# Mutating a nanobody against the toxin RelE

The nanobody covers a strand and neighboring helical surface of the addiction module toxin RelE from an Anaerolineae bacterium, a patch mixing nonpolar side chains with lysines. All structures and outcomes here are computed, with no experimental testing.

Target: MSYKVVLASSFKKCVKRLKKRYPRVNKDVTEVVHELVIDPTIGAVIPGGEGTRKIRVRNSDAGKGKRGGYRLIYFVSEGREPLIYLLLLYSKADQSDVTQQELSALLAEISGDLEA

Starting nanobody: QVQLQESGGGLVQAGGSLRLSCATSTHLEDFDFVAWFRQAPGKEREFVAVLDLLLDFTDYANSVKNRFTISRDNAKNTVYLQMNSLKPEDTAVYYCAATRYLVITYSETDFDNWGQGTQVTVSS

Backbone model:
Amino acid sequence: MSYKVVLASSFKKCVKRLKKRYPRVNKDVTEVVHELVIDPTIGAVIPGGEGTRKIRVRNSDAGKGKRGGYRLIYFVSEGREPLIYLLLLYSKADQSDVTQQELSALLAEISGDLEA
Amino acid sequence: QVQLQESGGGLVQAGGSLRLSCATSTHLEDFDFVAWFRQAPGKEREFVAVLDLLLDFTDYANSVKNRFTISRDNAKNTVYLQMNSLKPEDTAVYYCAATRYLVITYSETDFDNWGQGTQVTVSS
């Protein structure tokens, strides 16, 4: 079963902002997406996140040996089409974690697609 | 259904230039990626160029690098392929393709909206 990958509006805003500082962000994300389409369950389930998952993404523009990199928040849909929604991307240098309120807002953003 | 329509093909001598257009029936921003593919007689359709509409990132097949440029005009809902220094081996039907999905492999399977193609013929 082959997953398609959908970029949510919030994710697009994040990537556009991050690219100004980190020019290789799209390649870093694509590298992880290659793994996600093979096995979308490799990211950790976020407690209280209503099925959202979190996975670490290497920041190739950051210095070696630094902890963090990016965190990618995503959701796997098994509806009519197997889809992976990329919801949020943030640098650990800029943000330490995601709140439940933020996760609920991200899921609400894509809820029309999920019910359709 | 979304429709893509290529235009601007024709006959051109080697070393010449041609600009292809791909008009969409919807707003161009409804897609995340637009690409050009081509198919020479007796060959499989091959990747030529891609444009990430969010980041304005572009990438090209090695065979056309530095000769072809993909670009866009959002007001006209149109994507372009400027082809310079054309060679006989560039002769093919050129197809425009678009998708709202993330482009991963640069292959036909990444794209779910296709035009009907426009012929480009490069004579020696």
């Amino acid at each position: 079963m082959s997953y398609k990958v959908v970029l949510a509006s919030s994710f697009k805003k994040c990537v556009k902002r991050l690219k100004k500082r980190y020019p290789r962000v799209n390649k870093d994300v694509t590298e992880v997406v290659h793994e996600l389409v093979i096995d979308p369950t490799i990211g950790a389930v976020i407690p209280g996140g209503e099925g959202t998952r979190k996975i670490r993404v290497r920041n190739s523009d950051a210095g070696k040996g630094k902890r963090g990199g990016y965190r990618l928040i995503y959701f796997v849909s098994e509806g009519r089409e197997p889809l992976i929604y990329l919801l949020l991307l943030y640098s650990k240098a800029d943000q330490s974690d995601v709140t439940q309120q933020e996760l609920s807002a991200l899921l609400a953003e894509i809820s029309g697609d999920l019910e359709a | 259904q979304v429709q893509l329509q290529e235009s601007g093909g024709g006959l051109v001598q080697a070393g010449g230039s041609l600009r292809l257009s791909c008009a969409t029936s919807t707003h161009l921003e409804d897609f995340d990626f637009v690409a050009w593919f081509r198919q020479a007689p007796g060959k499989e359709r091959e990747f030529v160029a891609v444009l990430d509409l969010l980041l304005d990132f572009t990438d090209y097949a090695n065979s056309v690098k530095n000769r072809f440029t993909i670009s866009r005009d959002n007001a006209k809902n149109t994507v372009y392929l400027q082809m310079n220094s054309l060679k006989p081996e560039d002769t093919a039907v050129y197809y425009c393709a678009a998708t709202r999905y993330l482009v991963i492999t640069y292959s036909e399977t990444d794209f779910d909206n296709w035009g009907q193609g426009t012929q480009v013929t490069v004579s020696s």

Numbering is sequential along each chain, without an antibody scheme. Each round mutates the parent sequence, the best nanobody so far.

## Round 1: Leu55→Trp

Q: CDR2's Leu55 rests against target Val15, Lys16, Lys19 and Asn26. How does tryptophan fare?

A: It is predicted to bind worse. Trp55 only grazes target Lys12 and Lys16, so its fused rings may be too bulky to sit where leucine does.

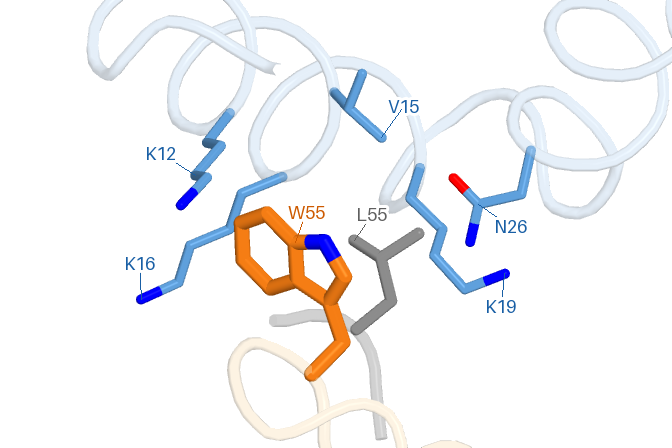
Leu55→Trp near Val15, Lys16, Lys19 and Asn26, with the old side chain gray, the new orange and target residues blue. These views use one predicted model apiece and draw its polar contacts as dashes; the text goes by what most predictions agree on, which may be fewer bonds.

## Round 2: Glu29→Asp, Leu102→Trp, Ile104→Phe

Q: CDR1's Glu29 has no steady contact. In CDR3, Leu102 hydrogen-bonds backbone to backbone with target Val5 and touches Val5, Leu7 and Val33, while Ile104 meets target Val33 and His34. What happens when all three change?

A: The variant comes out far behind in the prediction. With no reliable placement on the target, the cause stays unclear.

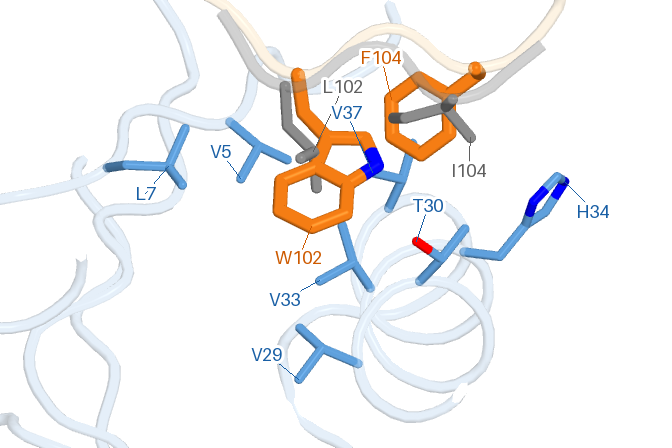
Leu102→Trp and Ile104→Phe near target Val5, Leu7, Val33 and His34.

## Round 3: Leu54→Asp, Tyr101→Val, Thr109→Glu

Q: Leu54 in CDR2 touches target Lys12. In CDR3, Tyr101 lies against target Lys4 and Val6, and Thr109 makes a backbone hydrogen bond to Lys4. What do two acids and a valine do?

A: They make a far poorer predicted binder, with no trustworthy pose. Lost nonpolar surface may contribute, but no single mutation can be blamed.

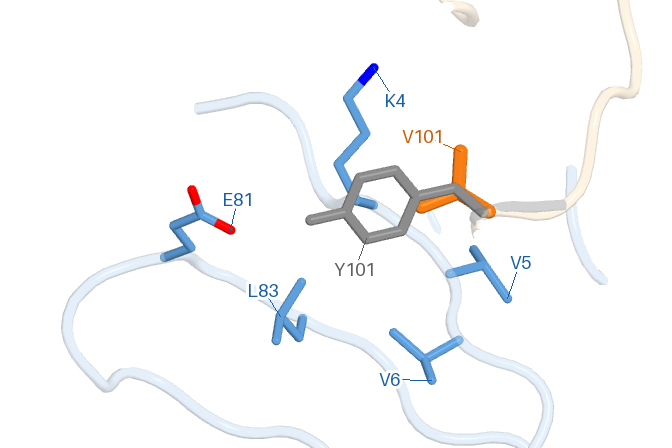
Tyr101→Val overlaid on the parent's pose, near target Lys4 and Val6.

## Round 4: Leu54→Phe, Leu55→Glu, Leu102→Phe

Q: These leucines cover target Lys12, the Val15 patch and the Val5 patch, respectively. How do their replacements compare?

A: They underperform badly in silico, and the complex is uncertain. Added bulk or charge could be responsible.

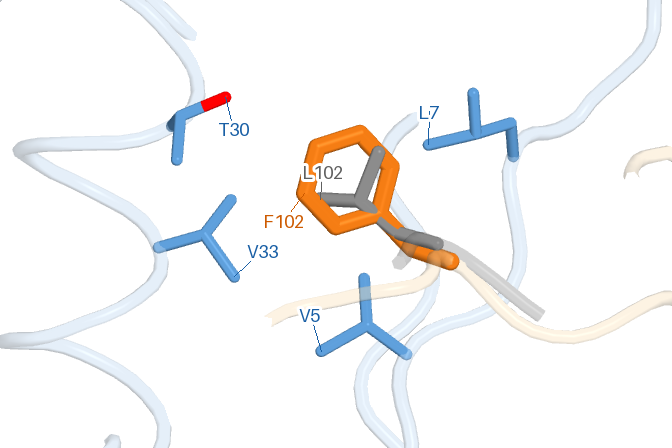
Leu102→Phe near target Val5, Leu7 and Val33.

## Round 5: Asp32→Leu, Ile104→Phe

Q: CDR1's Asp32 forms a salt bridge with target Lys12, and Ile104 touches target Val33 and His34. What follows from this pair?

A: The variant is predicted to bind better and becomes the parent. Leu32 meets target Leu7, while Phe104 adds target Thr30 and Val37. Together they probably bury enough nonpolar surface to outweigh losing the salt bridge, Leu102's contact with Leu7 and Thr109's hydrogen bond.

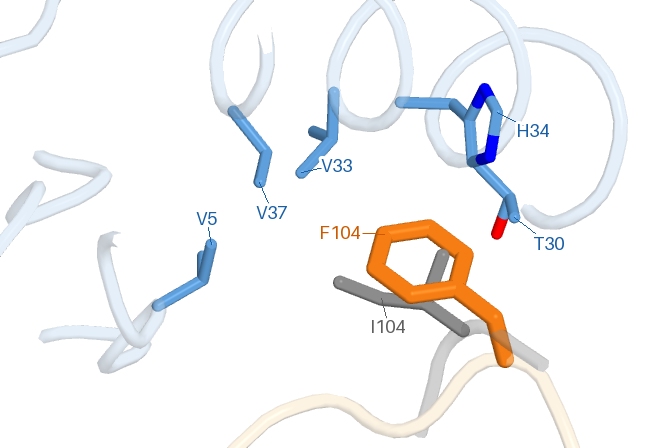
Ile104→Phe near target Thr30, Val33, His34 and Val37.

## Round 6: Leu55→Tyr, Leu102→Trp

Q: Leu55 now touches target Val15, Lys19 and Asn26, and Leu102 target Val5 and Val33. What do aromatics bring?

A: The pair is predicted to be neutral, so the parent stays. Tyr55 trades target Lys19 for Val25, and Trp102 adds target Leu7 and Thr30. Glu29 gains a salt bridge to target Lys16 and Leu54 a backbone hydrogen bond to Lys19, while Phe104 loses Thr30. Gains and losses may cancel.

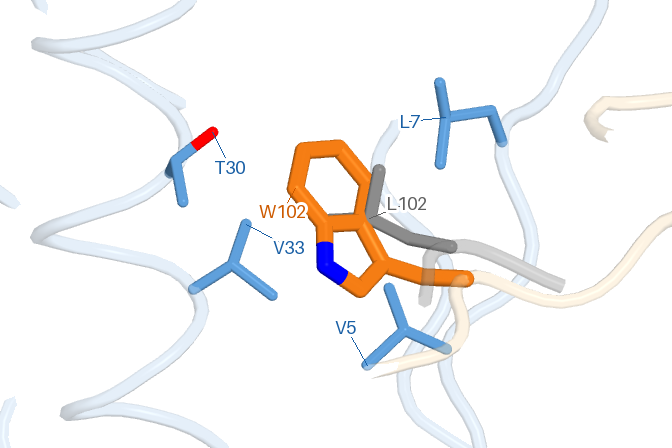
Leu102→Trp near target Val5, Leu7, Thr30 and Val33.

## Round 7: Asp30→Asn

Q: CDR1's Asp30 has no lasting target contact. Does its charge matter?

A: The prediction is about level, and the parent is kept. Asn30 also lacks a steady partner, which likely explains the indifference.

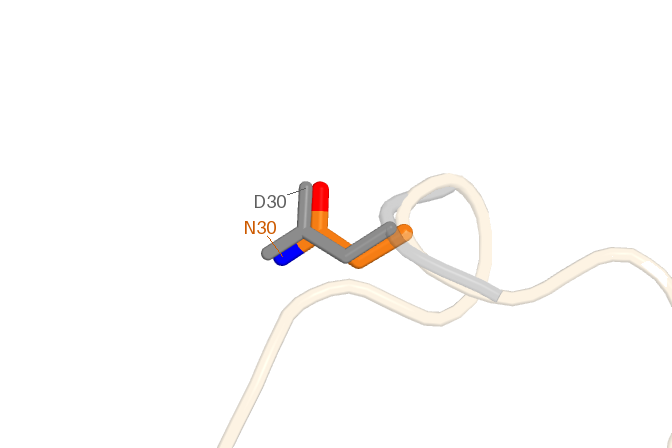
Asp30→Asn, with no target residue close enough to draw.

## Round 8: Val103→Leu

Q: CDR3's Val103 makes no steady target contact either. What does leucine do here?

A: It outperforms the parent in silico and is carried forward. Leu103 gains no steady contact, so the interface offers no explanation; an effect on loop shape is possible.

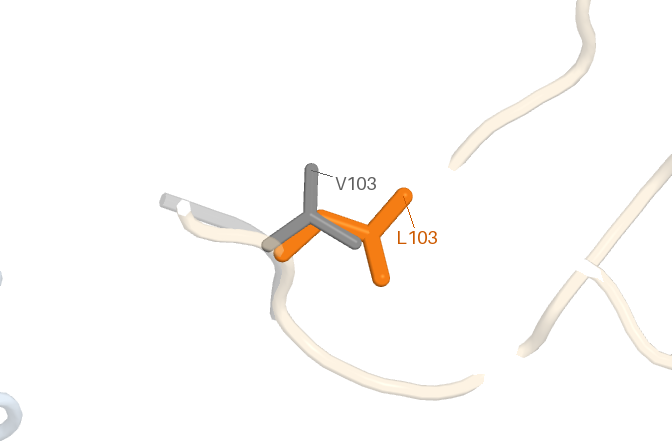
Val103→Leu, with no target residue in drawing range.

## Round 9: Glu29→Asp

Q: Glu29 now has a backbone hydrogen bond to target Lys12. What does a shorter acid change?

A: It is predicted to bind about equally and is not adopted. Asp29 keeps the bond, which apparently does not depend on side-chain length.

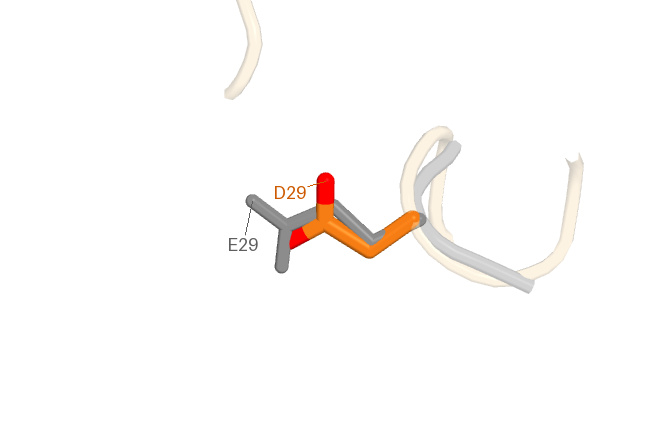
Glu29→Asp, with no target residue near enough to show.

## Round 10: Leu55→Tyr, Leu102→Trp

Q: With Leu103 present, Leu55 touches target Lys19 and Asn26, and Leu102 target Val5 and Val33. How does this pair fare now?

A: It again ties in the prediction, leaving the parent unchanged. Tyr55 adds target Val15, Trp102 adds target Leu7, Val29 and Thr30, and Leu54 gains the backbone bond to Lys19. Broader contact alone does not ensure an advantage.

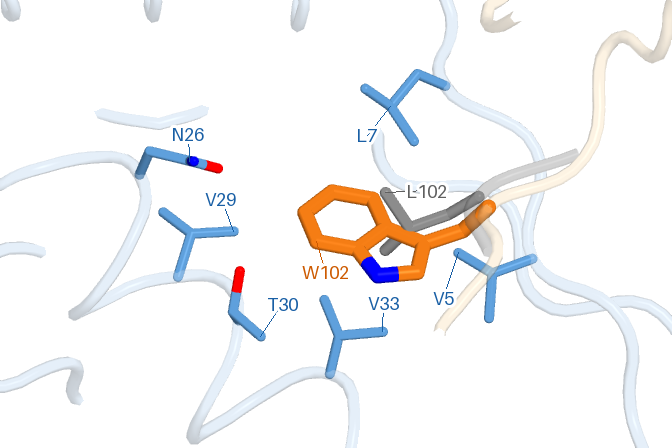
Leu102→Trp near target Val5, Leu7, Val29, Thr30 and Val33.

## Round 11: Leu32→Phe, Phe104→Leu

Q: Leu32 touches target Leu7, and Phe104 spans target Thr30, Val33, His34 and Val37. What if they swap side chains?

A: Predicted binding is far worse, with no dependable pose. Composition is unchanged, so shape probably matters: Phe32 may crowd its site, or Leu104 may cover too little.

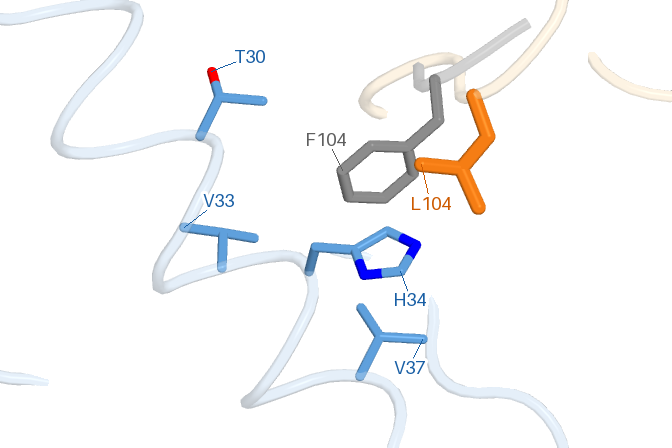
Phe104→Leu overlaid on the parent's pose, near target Thr30, Val33, His34 and Val37.

## Round 12: Leu54→Asp

Q: Leu54 now nestles against target Lys12, Val15 and Lys16. How does an acid fare between lysines?

A: It is predicted to be strongly deleterious, leaving no convincing complex. Leucine probably fits against valine and the lysines' hydrocarbon stems, where a carboxylate would lose water without compensation. This mutation might also account for round 3.

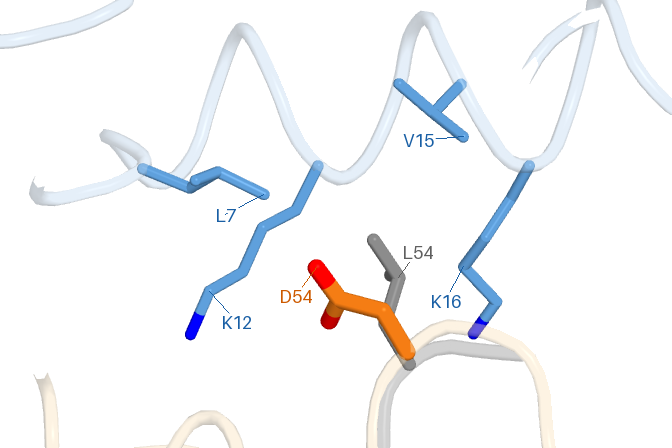
Leu54→Asp overlaid on the parent's pose, near target Lys12, Val15 and Lys16.

## Round 13: Leu55→Asp, Arg100→Tyr

Q: Leu55 touches target Lys19 and Asn26. CDR3's Arg100 contacts target Val6 and forms a salt bridge with Asp113. What does changing both do?

A: The variant falls far behind in the prediction and cannot be placed confidently. Losing the salt bridge, putting an acid at 55 as in round 4, or both could be the cause.

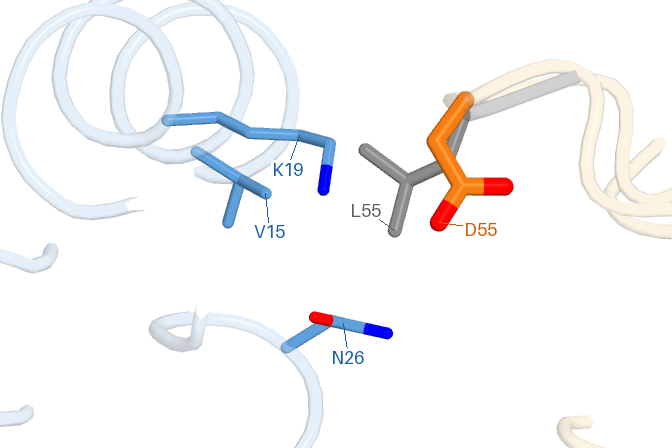
Leu55→Asp overlaid on the parent's pose, near target Val15, Lys19 and Asn26.

## Round 14: Glu29→Asp, Phe31→Leu, Leu102→Trp

Q: Glu29 hydrogen-bonds to target Lys12, which CDR1's Phe31 only brushes, and Leu102 sits on target Val5 and Val33. What is the combined effect?

A: It is neutral in silico, so the parent remains. Asp29 and Leu31 preserve the old contacts, suggesting some tolerance there. Trp102 adds target Leu7, Val29 and Thr30, without net benefit.

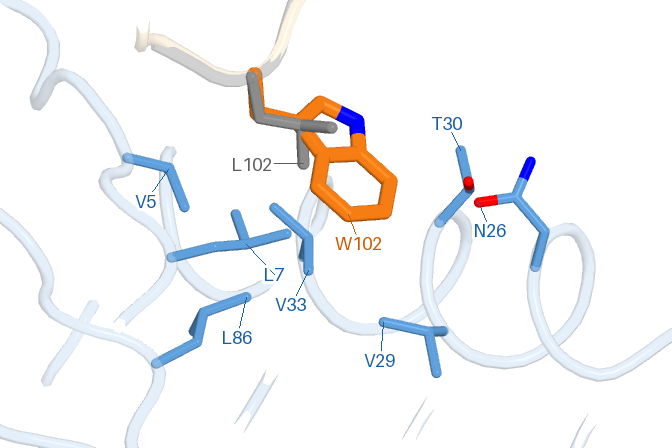
Leu102→Trp near target Val5, Leu7, Val29, Thr30 and Val33.

## Round 15: Phe31→Tyr, Leu32→Phe, Leu102→Asn

Q: Phe31 skims target Lys12, Leu32 meets target Leu7, and Leu102 covers target Val5 and Val33. How do these substitutions compare?

A: The result is a far poorer predicted binder whose position is unresolved. Polar Asn102 may suit the valines badly, and Phe32, shared with round 11, is another suspect.

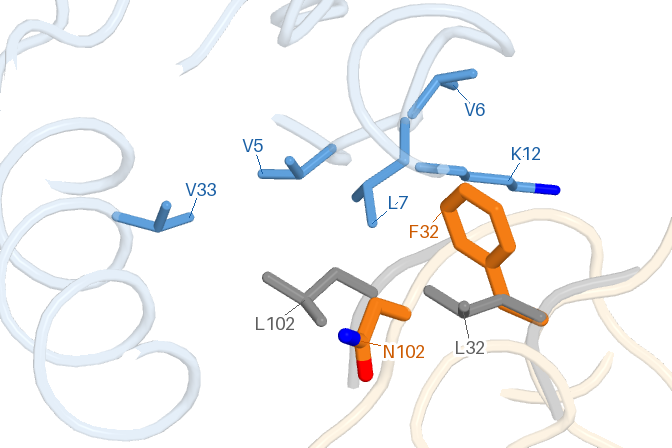
Leu102→Asn and Leu32→Phe overlaid on the parent's pose, near target Val5, Leu7, Lys12 and Val33.

## Round 16: Leu55→Phe, Phe57→Thr, Leu102→Trp

Q: Leu55 touches target Lys19 and Asn26, CDR2's Phe57 has no steady contact, and Leu102 rests on target Val5 and Val33. Where does this combination land?

A: It comes out ahead in the prediction and becomes the parent. Phe55 lies on target Val15, Val25 and Asn26, and Thr57 grazes Asn26. Trp102 keeps the backbone bond and adds target Leu7, Val29 and Thr30. As in round 6, Glu29 and Leu54 gain polar links while Phe104 loses Thr30. Earlier Trp102 variants never pulled ahead, so the CDR2 mutations may matter, though neither is tested alone.

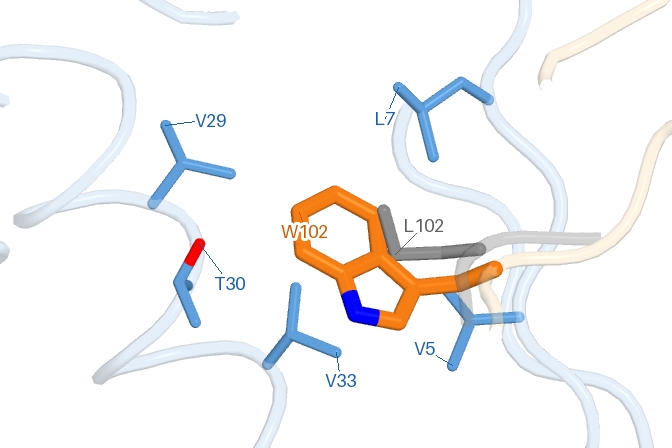
Leu102→Trp near target Val5, Leu7, Val29, Thr30 and Val33.

## The resulting nanobody

The best design carries Asp32→Leu, Leu55→Phe, Phe57→Thr, Leu102→Trp, Val103→Leu and Ile104→Phe. It is predicted to bind far better than the start, with a confidently modelled interface.

Final nanobody: QVQLQESGGGLVQAGGSLRLSCATSTHLEDFLFVAWFRQAPGKEREFVAVLDLLFDTTDYANSVKNRFTISRDNAKNTVYLQMNSLKPEDTAVYYCAATRYWLFTYSETDFDNWGQGTQVTVSS

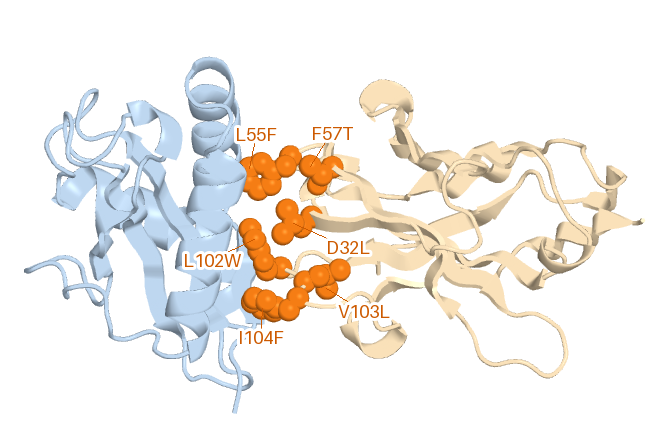
The final complex, target pale blue and nanobody pale orange, with mutated side chains as orange spheres.

## What this target wants

The predictions favor well-fitted nonpolar side chains. Leu32 covers target Leu7, Leu54 lies among target Lys12, Val15 and Lys16, and Phe55 covers target Val15 and Val25. In CDR3, Tyr101 meets target Lys4 and Val6, tryptophan or leucine at 102 covers target Val5 and Val33 while bonding to Val5's backbone, and Phe104 reaches target Val33 and Val37. Leucine is also favored at 103, for unclear reasons.

Salt bridges complete the modelled interface, joining nanobody Glu29, Asp56 and Arg100 to target Lys16, Lys19 and Asp113, respectively.

The predictions most directly disfavor Asp54 and Trp55. Acids at 55, Phe32, Asn102, Leu104 and replacing Arg100 or Tyr101 are suspect only from combined mutations. A nearby target lysine is not reason enough to introduce an acid, because its stem can serve as nonpolar surface.